Mutations in an antibody Fv directed at a fungal cytochrome c oxidase copper chaperone

The target is a cytochrome c oxidase copper chaperone from leotiomyceta, or possibly one domain of it. The site considered here is mostly helical, with an adjoining loop, and mixes nonpolar, polar and charged side chains. All structures and binding outcomes below are computed, and none comes from an experiment.

Target sequence: MSWFFGSSKGAAEQTPAPAAAQSTSTEKPKPCCVCKTEKAARDDCMLFSKSDDPAQECKPLIEQYKACMAGYGFKV

Starting Fv: VH: QVQLQESGPGLVKPSQTLSLTCSFSGFSLTDSIYDPGWIRQPSGKGLEWLAYISYNDSTNYNPSLKSRLTISKDTSKNQVSLKITSVTAADTAVYFCARIQFGSADYWGQGTLVTVSS VL: DIQMTQSTSSLSASVGDRVTITCRASQRVDLRFAWYQQKPGKAVKLLIYYEAFLQSGVPSRFSGSGSGTDYTLTISSLQQEDFATYFCQQNYGNPWTFGQGTKLEIK

Co-folded model of the target and the binder:
Amino acid sequence: MSWFFGSSKGAAEQTPAPAAAQSTSTEKPKPCCVCKTEKAARDDCMLFSKSDDPAQECKPLIEQYKACMAGYGFKV
Amino acid sequence: QVQLQESGPGLVKPSQTLSLTCSFSGFSLTDSIYDPGWIRQPSGKGLEWLAYISYNDSTNYNPSLKSRLTISKDTSKNQVSLKITSVTAADTAVYFCARIQFGSADYWGQGTLVTVSS
Amino acid sequence: DIQMTQSTSSLSASVGDRVTITCRASQRVDLRFAWYQQKPGKAVKLLIYYEAFLQSGVPSRFSGSGSGTDYTLTISSLQQEDFATYFCQQNYGNPWTFGQGTKLEIK
């Protein structure tokens, strides 16, 4: 008759977890999915730079990407 | 104000050398992000890139014309020059100087007409 | 040489219209693509660089888009001052080349 003593810890909820619903939300887009052209331009400039200081050469593109992301509320 | 001003001869005889100069104001050719260059437009035809010179003095020429082209930069005068040797009637065009950033001409001169005529 | 083809040499539209000008490259030029505006008696003006970046001082009604070989310039609400010839340009290959132009006429 000892199986009763653990019952308060092991009371299982018998309700199954609700199925995850696909939500068509108007939520803010994810960082991966905005400013794609700006990111691609910055990455292209940095990758193919022949300058001793690629960040200085590409600075206008870096700043445009940061400004675009800031418009969505993301820091980069 | 950024300004670009072409200067050229107007009329050149065949087989001679065409010399062009562009004066820049409102920015310096010592700036490492701007490259000066030259574009032309023959009458009734499209635009054609000729040459540009990088901030580190590397020269870039249109391959079809490179044997006849020389671009040079004088940063102390804030000027770029272009020479085209052995000109023919096919070199008759409006010649533009340009300021280049990211492979695009963000400022152009008004252009100067050069006519090659015997 | 990379050929840039603007299939429409002349286009007519009214003030307020949405206008699209197209350009096709003979090979992929990726991001290395620009649009220019040329008006008689005025200096040529850069509109769009790096495929879709709006040049400073250019009205927001201008936009660029495209991928690979096919590119478009869009004017969302045509204004009287937009009468001009429009050129595309690639800077992927040497020599850099231009399209032959599309003349936009305002009715």

Numbering is sequential along each chain. Binder residues are marked VH or VL, and unmarked residues belong to the target. Each mutant is made from, and compared with, the best design so far, called the parent. The first parent is the starting Fv, which cannot be placed reliably on the target.

(1) VL Tyr49Phe removes a hydroxyl in the framework, and VL Phe53Tyr adds one in CDR-L2. Neither original residue has assignable contacts. Judged against the parent, the pair confers diminished predicted binding. The mutant's placement is also uncertain, so the loss has no structural explanation.

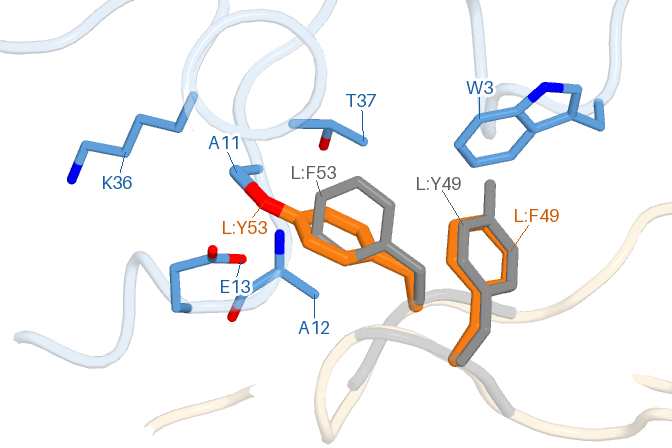
VL Phe53Tyr and VL Tyr49Phe near target Trp3, Glu13, Lys36 and Thr37, with the parent laid onto the mutant's pose, old side chains in gray, new ones in orange and target residues in blue. Dashes in these pictures mark polar contacts in a single prediction; the text follows the consensus of the predictions, so the two can differ.

(2) VL Leu31Val shortens a CDR-L1 side chain and is combined with VL Phe53Tyr, both at positions of unknown contact. Predicted binding strength seems lower than for the parent. No dependable pose emerges, and the effects of the two mutations cannot be separated.

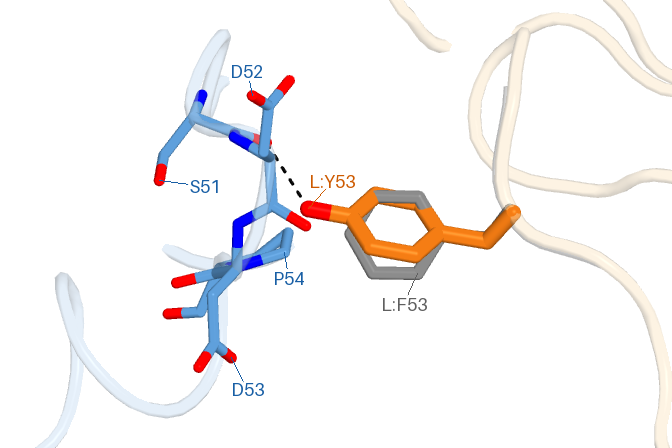
VL Phe53Tyr near target Ser51, Asp52, Asp53 and Pro54, with the parent laid onto the mutant's pose.

(3) VL Tyr50Trp replaces a CDR-L2 phenol, whose partners are undefined, with a bulkier indole. As a result, modelled affinity decreases. The binding mode stays unresolved, although the size or hydroxyl of tyrosine may matter here.

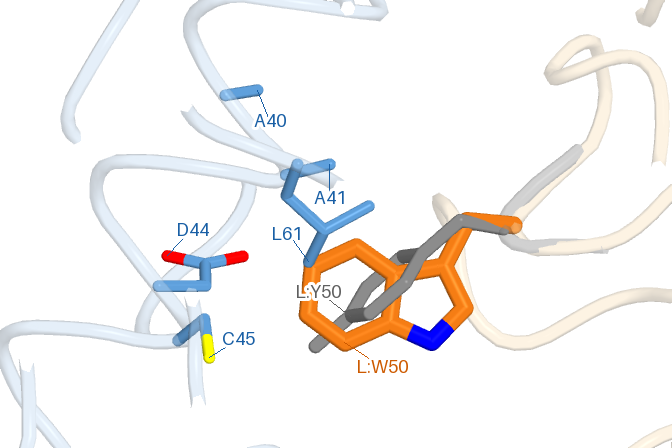
VL Tyr50Trp near target Ala41, Asp44 and Leu61, with the parent laid onto the mutant's pose.

(4) VH Phe102Pro constrains the CDR-H3 backbone, while VL Leu31Arg adds a positive charge. What the two original nonpolar residues touch is unknown. Relative to the parent, the pair is expected to weaken binding. Without a reliable complex, neither mutation can be singled out.

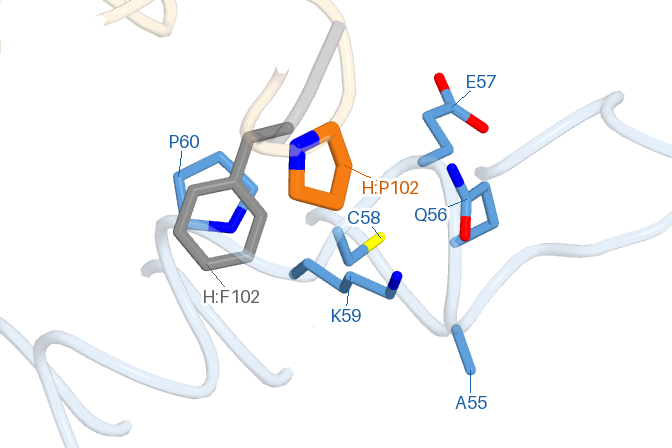
VH Phe102Pro near target Gln56, Glu57 and Pro60, with the parent laid onto the mutant's pose.

(5) VL Tyr49Arg exchanges a framework ring with no established contacts for a flexible cation. Computed binding appears weaker than for the parent. The model is too uncertain to show why.

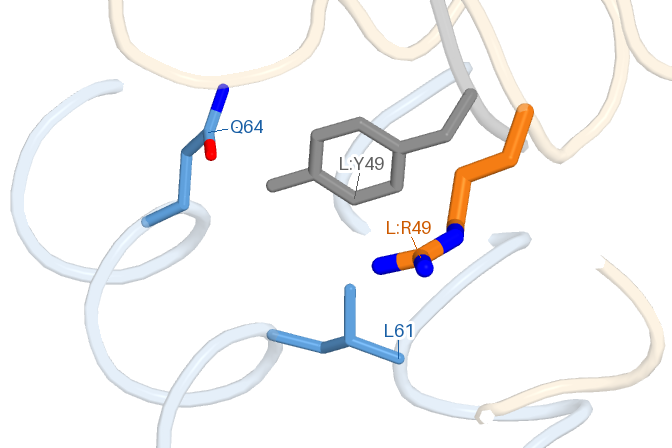
VL Tyr49Arg with target Leu61 and Gln64.

(6) VH Phe102Val and VL Phe53His replace two phenyl rings of undetermined contact, one with a small branched group and one with a polar ring. With these mutations, predicted affinity falls. Lost nonpolar surface could contribute, but there is no trustworthy pose to support this.

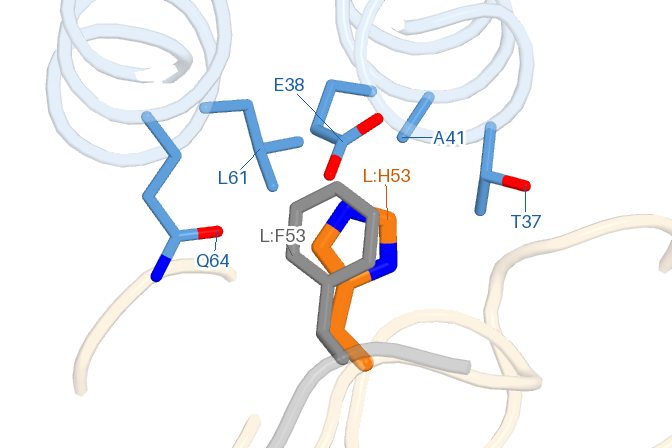
VL Phe53His with target Thr37, Glu38, Ala41, Leu61 and Gln64.

(7) VL Tyr50Phe removes only the hydroxyl of a residue whose partners remain undefined. Judged against the parent, it confers reduced binding in the model. No contacts can be assigned, but the result suggests that the hydroxyl is useful.

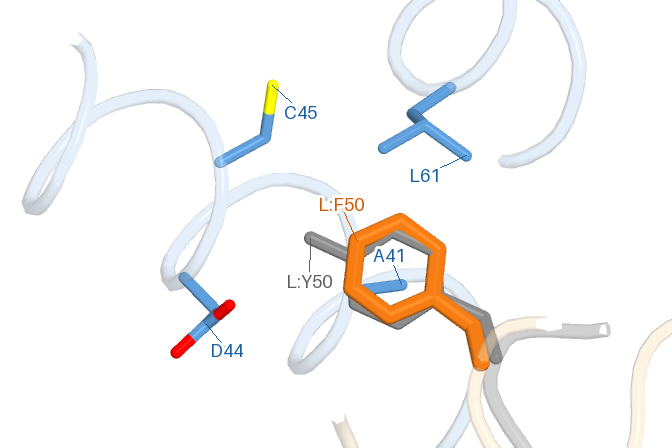
VL Tyr50Phe with target Ala41, Asp44, Cys45 and Leu61.

(8) VH Phe102Trp enlarges the CDR-H3 ring, which has no settled position against the target. Predicted binding for this mutant seems lower than for the parent. Its placement is again unclear, so excess bulk is only a possible cause.

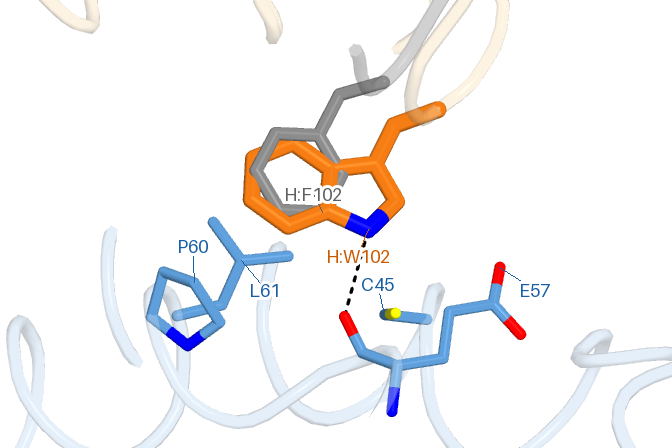
VH Phe102Trp with target Cys45, Glu57, Pro60 and Leu61.

(9) VL Phe53Ser puts a small polar residue in place of a ring with unassigned contacts. Computed affinity drops as a result. The complex remains ill defined, though the position may prefer a larger, nonpolar group.

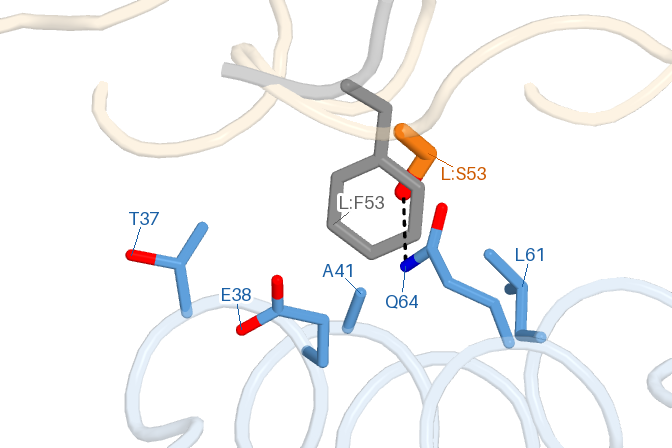
VL Phe53Ser with target Thr37, Glu38, Ala41, Leu61 and Gln64.

(10) VL Leu31Ile moves the branch point of a CDR-L1 side chain whose contacts are unknown. Compared with the parent, it confers improved predicted binding and is carried forward. The Fv now has a credible pose, with VL Ile31 resting against helical Ala40 and Ala41. Alanines offer a shallow nonpolar surface, which isoleucine may fit better than leucine. Branching near the backbone is no guarantee, since valine shares it and fares worse alongside VL Phe53Tyr in mutant 2.

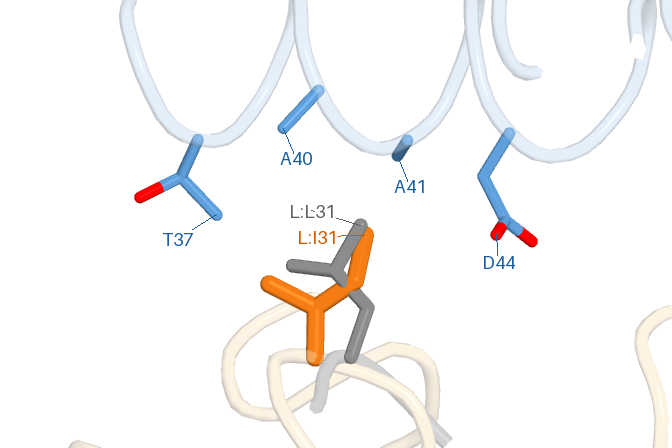
VL Leu31Ile with target Thr37, Ala40, Ala41 and Asp44.

(11) VL Tyr50Ala truncates a side chain that, in the new parent, lies against Ala41, Asp44 and Leu61 and hydrogen bonds to Asp44. Predicted binding strength is far lower than for the parent. The mutant can no longer be placed with confidence, probably because packing and a hydrogen bond are removed together.

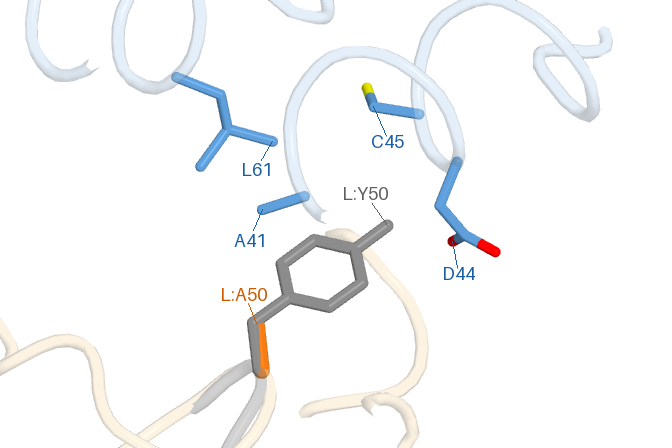
VL Tyr50Ala near target Ala41, Asp44, Cys45 and Leu61, with the mutant laid onto the parent's pose.

(12) VH Ser32His alters a CDR-H1 residue that hydrogen bonds to Ser51, and VL Tyr50Val replaces the ring that meets Ala41, Asp44 and Leu61. As a result, modelled affinity decreases sharply. The pose becomes unreliable. Mutant 11 suggests that losing the tyrosine could suffice, so the effect of the histidine is unknown.

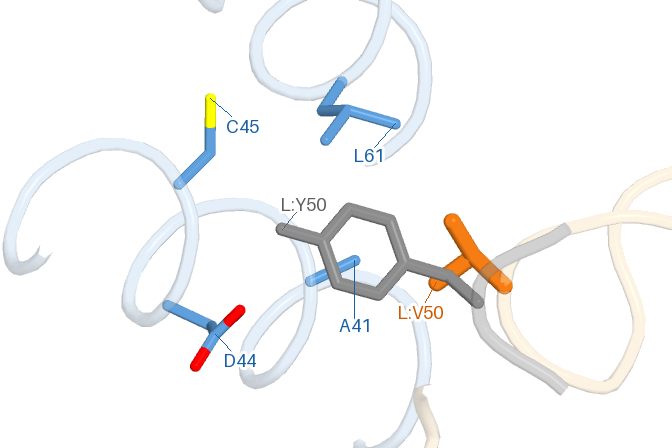
VL Tyr50Val with target Ala41, Asp44, Cys45 and Leu61.

(13) VH Asn56Ser shortens a CDR-H2 residue that only grazes Lys50. Judged against the parent, it confers diminished predicted binding, and the placement becomes doubtful. So marginal a contact does not explain the loss.

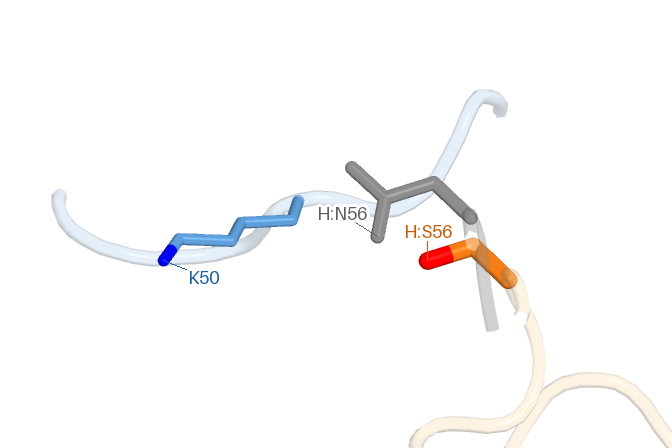
VH Asn56Ser with target Lys50.

(14) VH Ile33Tyr introduces a phenol in CDR-H1, where the isoleucine touches Glu57. Computed binding seems much stronger than for the parent, and this mutant becomes the new parent. VH Tyr33 covers both Gln56 and Glu57. The Fv also shifts, so that VH Tyr55 gains packing against Glu57 and hydrogen bonds to Glu57 and the Ser51 backbone. A broad ring with a polar tip plausibly suits this polar patch, and the repositioning may supply part of the gain.

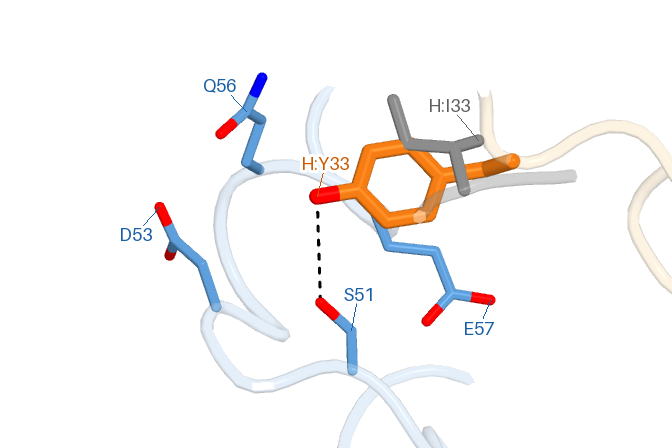
VH Ile33Tyr with target Ser51, Asp53, Gln56 and Glu57.

(15) VH Ser54Tyr enlarges a CDR-H2 residue in faint contact with Lys50. With this mutation, predicted affinity falls steeply. The new ring lies against Lys50, the Fv moves, and VH Ser32 gains a hydrogen bond to Ser51. However, VH Tyr55 loses its packing with Lys50 and Ser51 and its bond to the Ser51 backbone. The added bulk probably displaces its neighbor from the target loop, costing more than the new contacts return.

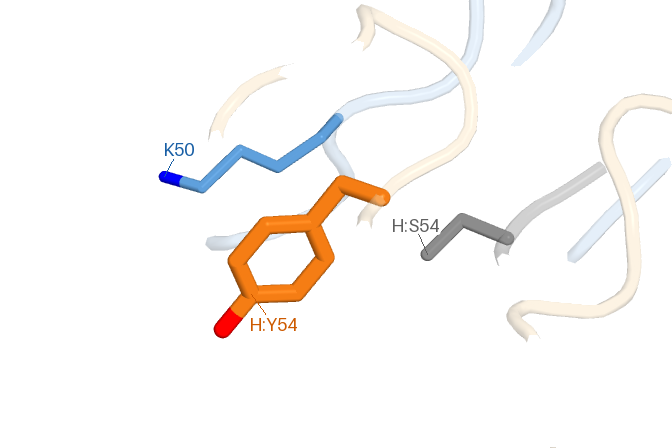
VH Ser54Tyr with target Lys50.

(16) VH Tyr55Gln and VL Phe53Leu each remove a ring. In CDR-H2, VH Tyr55 contacts Lys50, Ser51 and Glu57, hydrogen bonding to Glu57 and to the backbone of the other two. VL Phe53 touches Thr37, Glu38, Ala41, Leu61 and Gln64. Relative to the parent, the pair confers improved predicted binding and is retained. VH Gln55 packs only against Ser51, while VL Leu53 keeps Thr37, Glu38 and Gln64. The pose shifts, and VH Asn56 forms a backbone-to-backbone hydrogen bond with Lys50. The smaller side chains may let the Fv seat better despite the contacts given up, but neither can be credited alone.

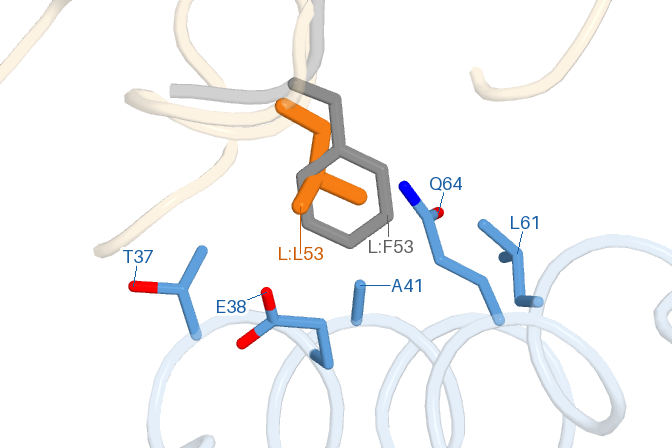
VL Phe53Leu with target Thr37, Glu38, Ala41, Leu61 and Gln64.

Mutant 16 is the best design overall and is predicted to bind far better than the starting Fv. It carries VH Ile33Tyr, VH Tyr55Gln, VL Leu31Ile and VL Phe53Leu.

Final Fv: VH: QVQLQESGPGLVKPSQTLSLTCSFSGFSLTDSYYDPGWIRQPSGKGLEWLAYISQNDSTNYNPSLKSRLTISKDTSKNQVSLKITSVTAADTAVYFCARIQFGSADYWGQGTLVTVSS VL: DIQMTQSTSSLSASVGDRVTITCRASQRVDIRFAWYQQKPGKAVKLLIYYEALLQSGVPSRFSGSGSGTDYTLTISSLQQEDFATYFCQQNYGNPWTFGQGTKLEIK

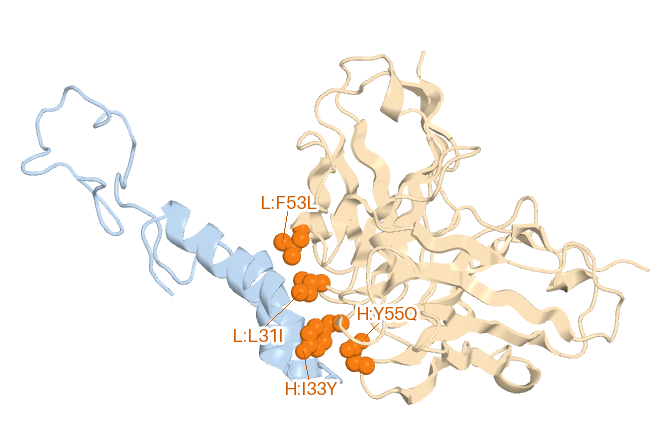
The final complex, with the target in pale blue, the binder in pale orange and side chains that differ from the start as orange spheres.

On the target's helices, the predictions favor nonpolar packing around a polar anchor at Asp44. That residue forms a salt bridge with VL Arg32, which also contacts Phe48, and a hydrogen bond with VL Tyr50, which appears to need both ring and hydroxyl. Isoleucine is preferred at VL 31, over Ala40 and Ala41. VL Ala52 meets Thr37, and VL 53 accommodates leucine or phenylalanine, whereas every mutant with a more polar residue there fares worse. VH Phe102 covers Cys45, Pro60 and Leu61, and no mutant replacing it improves on its parent.

Toward the target loop, the predictions favor tyrosine at VH 33, against Ser51, Gln56 and Glu57. They also favor a CDR-H2 that can lie along Lys50 and Ser51, with a small residue at VH 54, asparagine at VH 56, and glutamine at VH 55 when paired with VL Leu53. They argue against replacing VL Tyr49, against tryptophan at VL 50 or VH 102, and most strongly against truncating VL Tyr50 or placing a bulky ring at VH 54.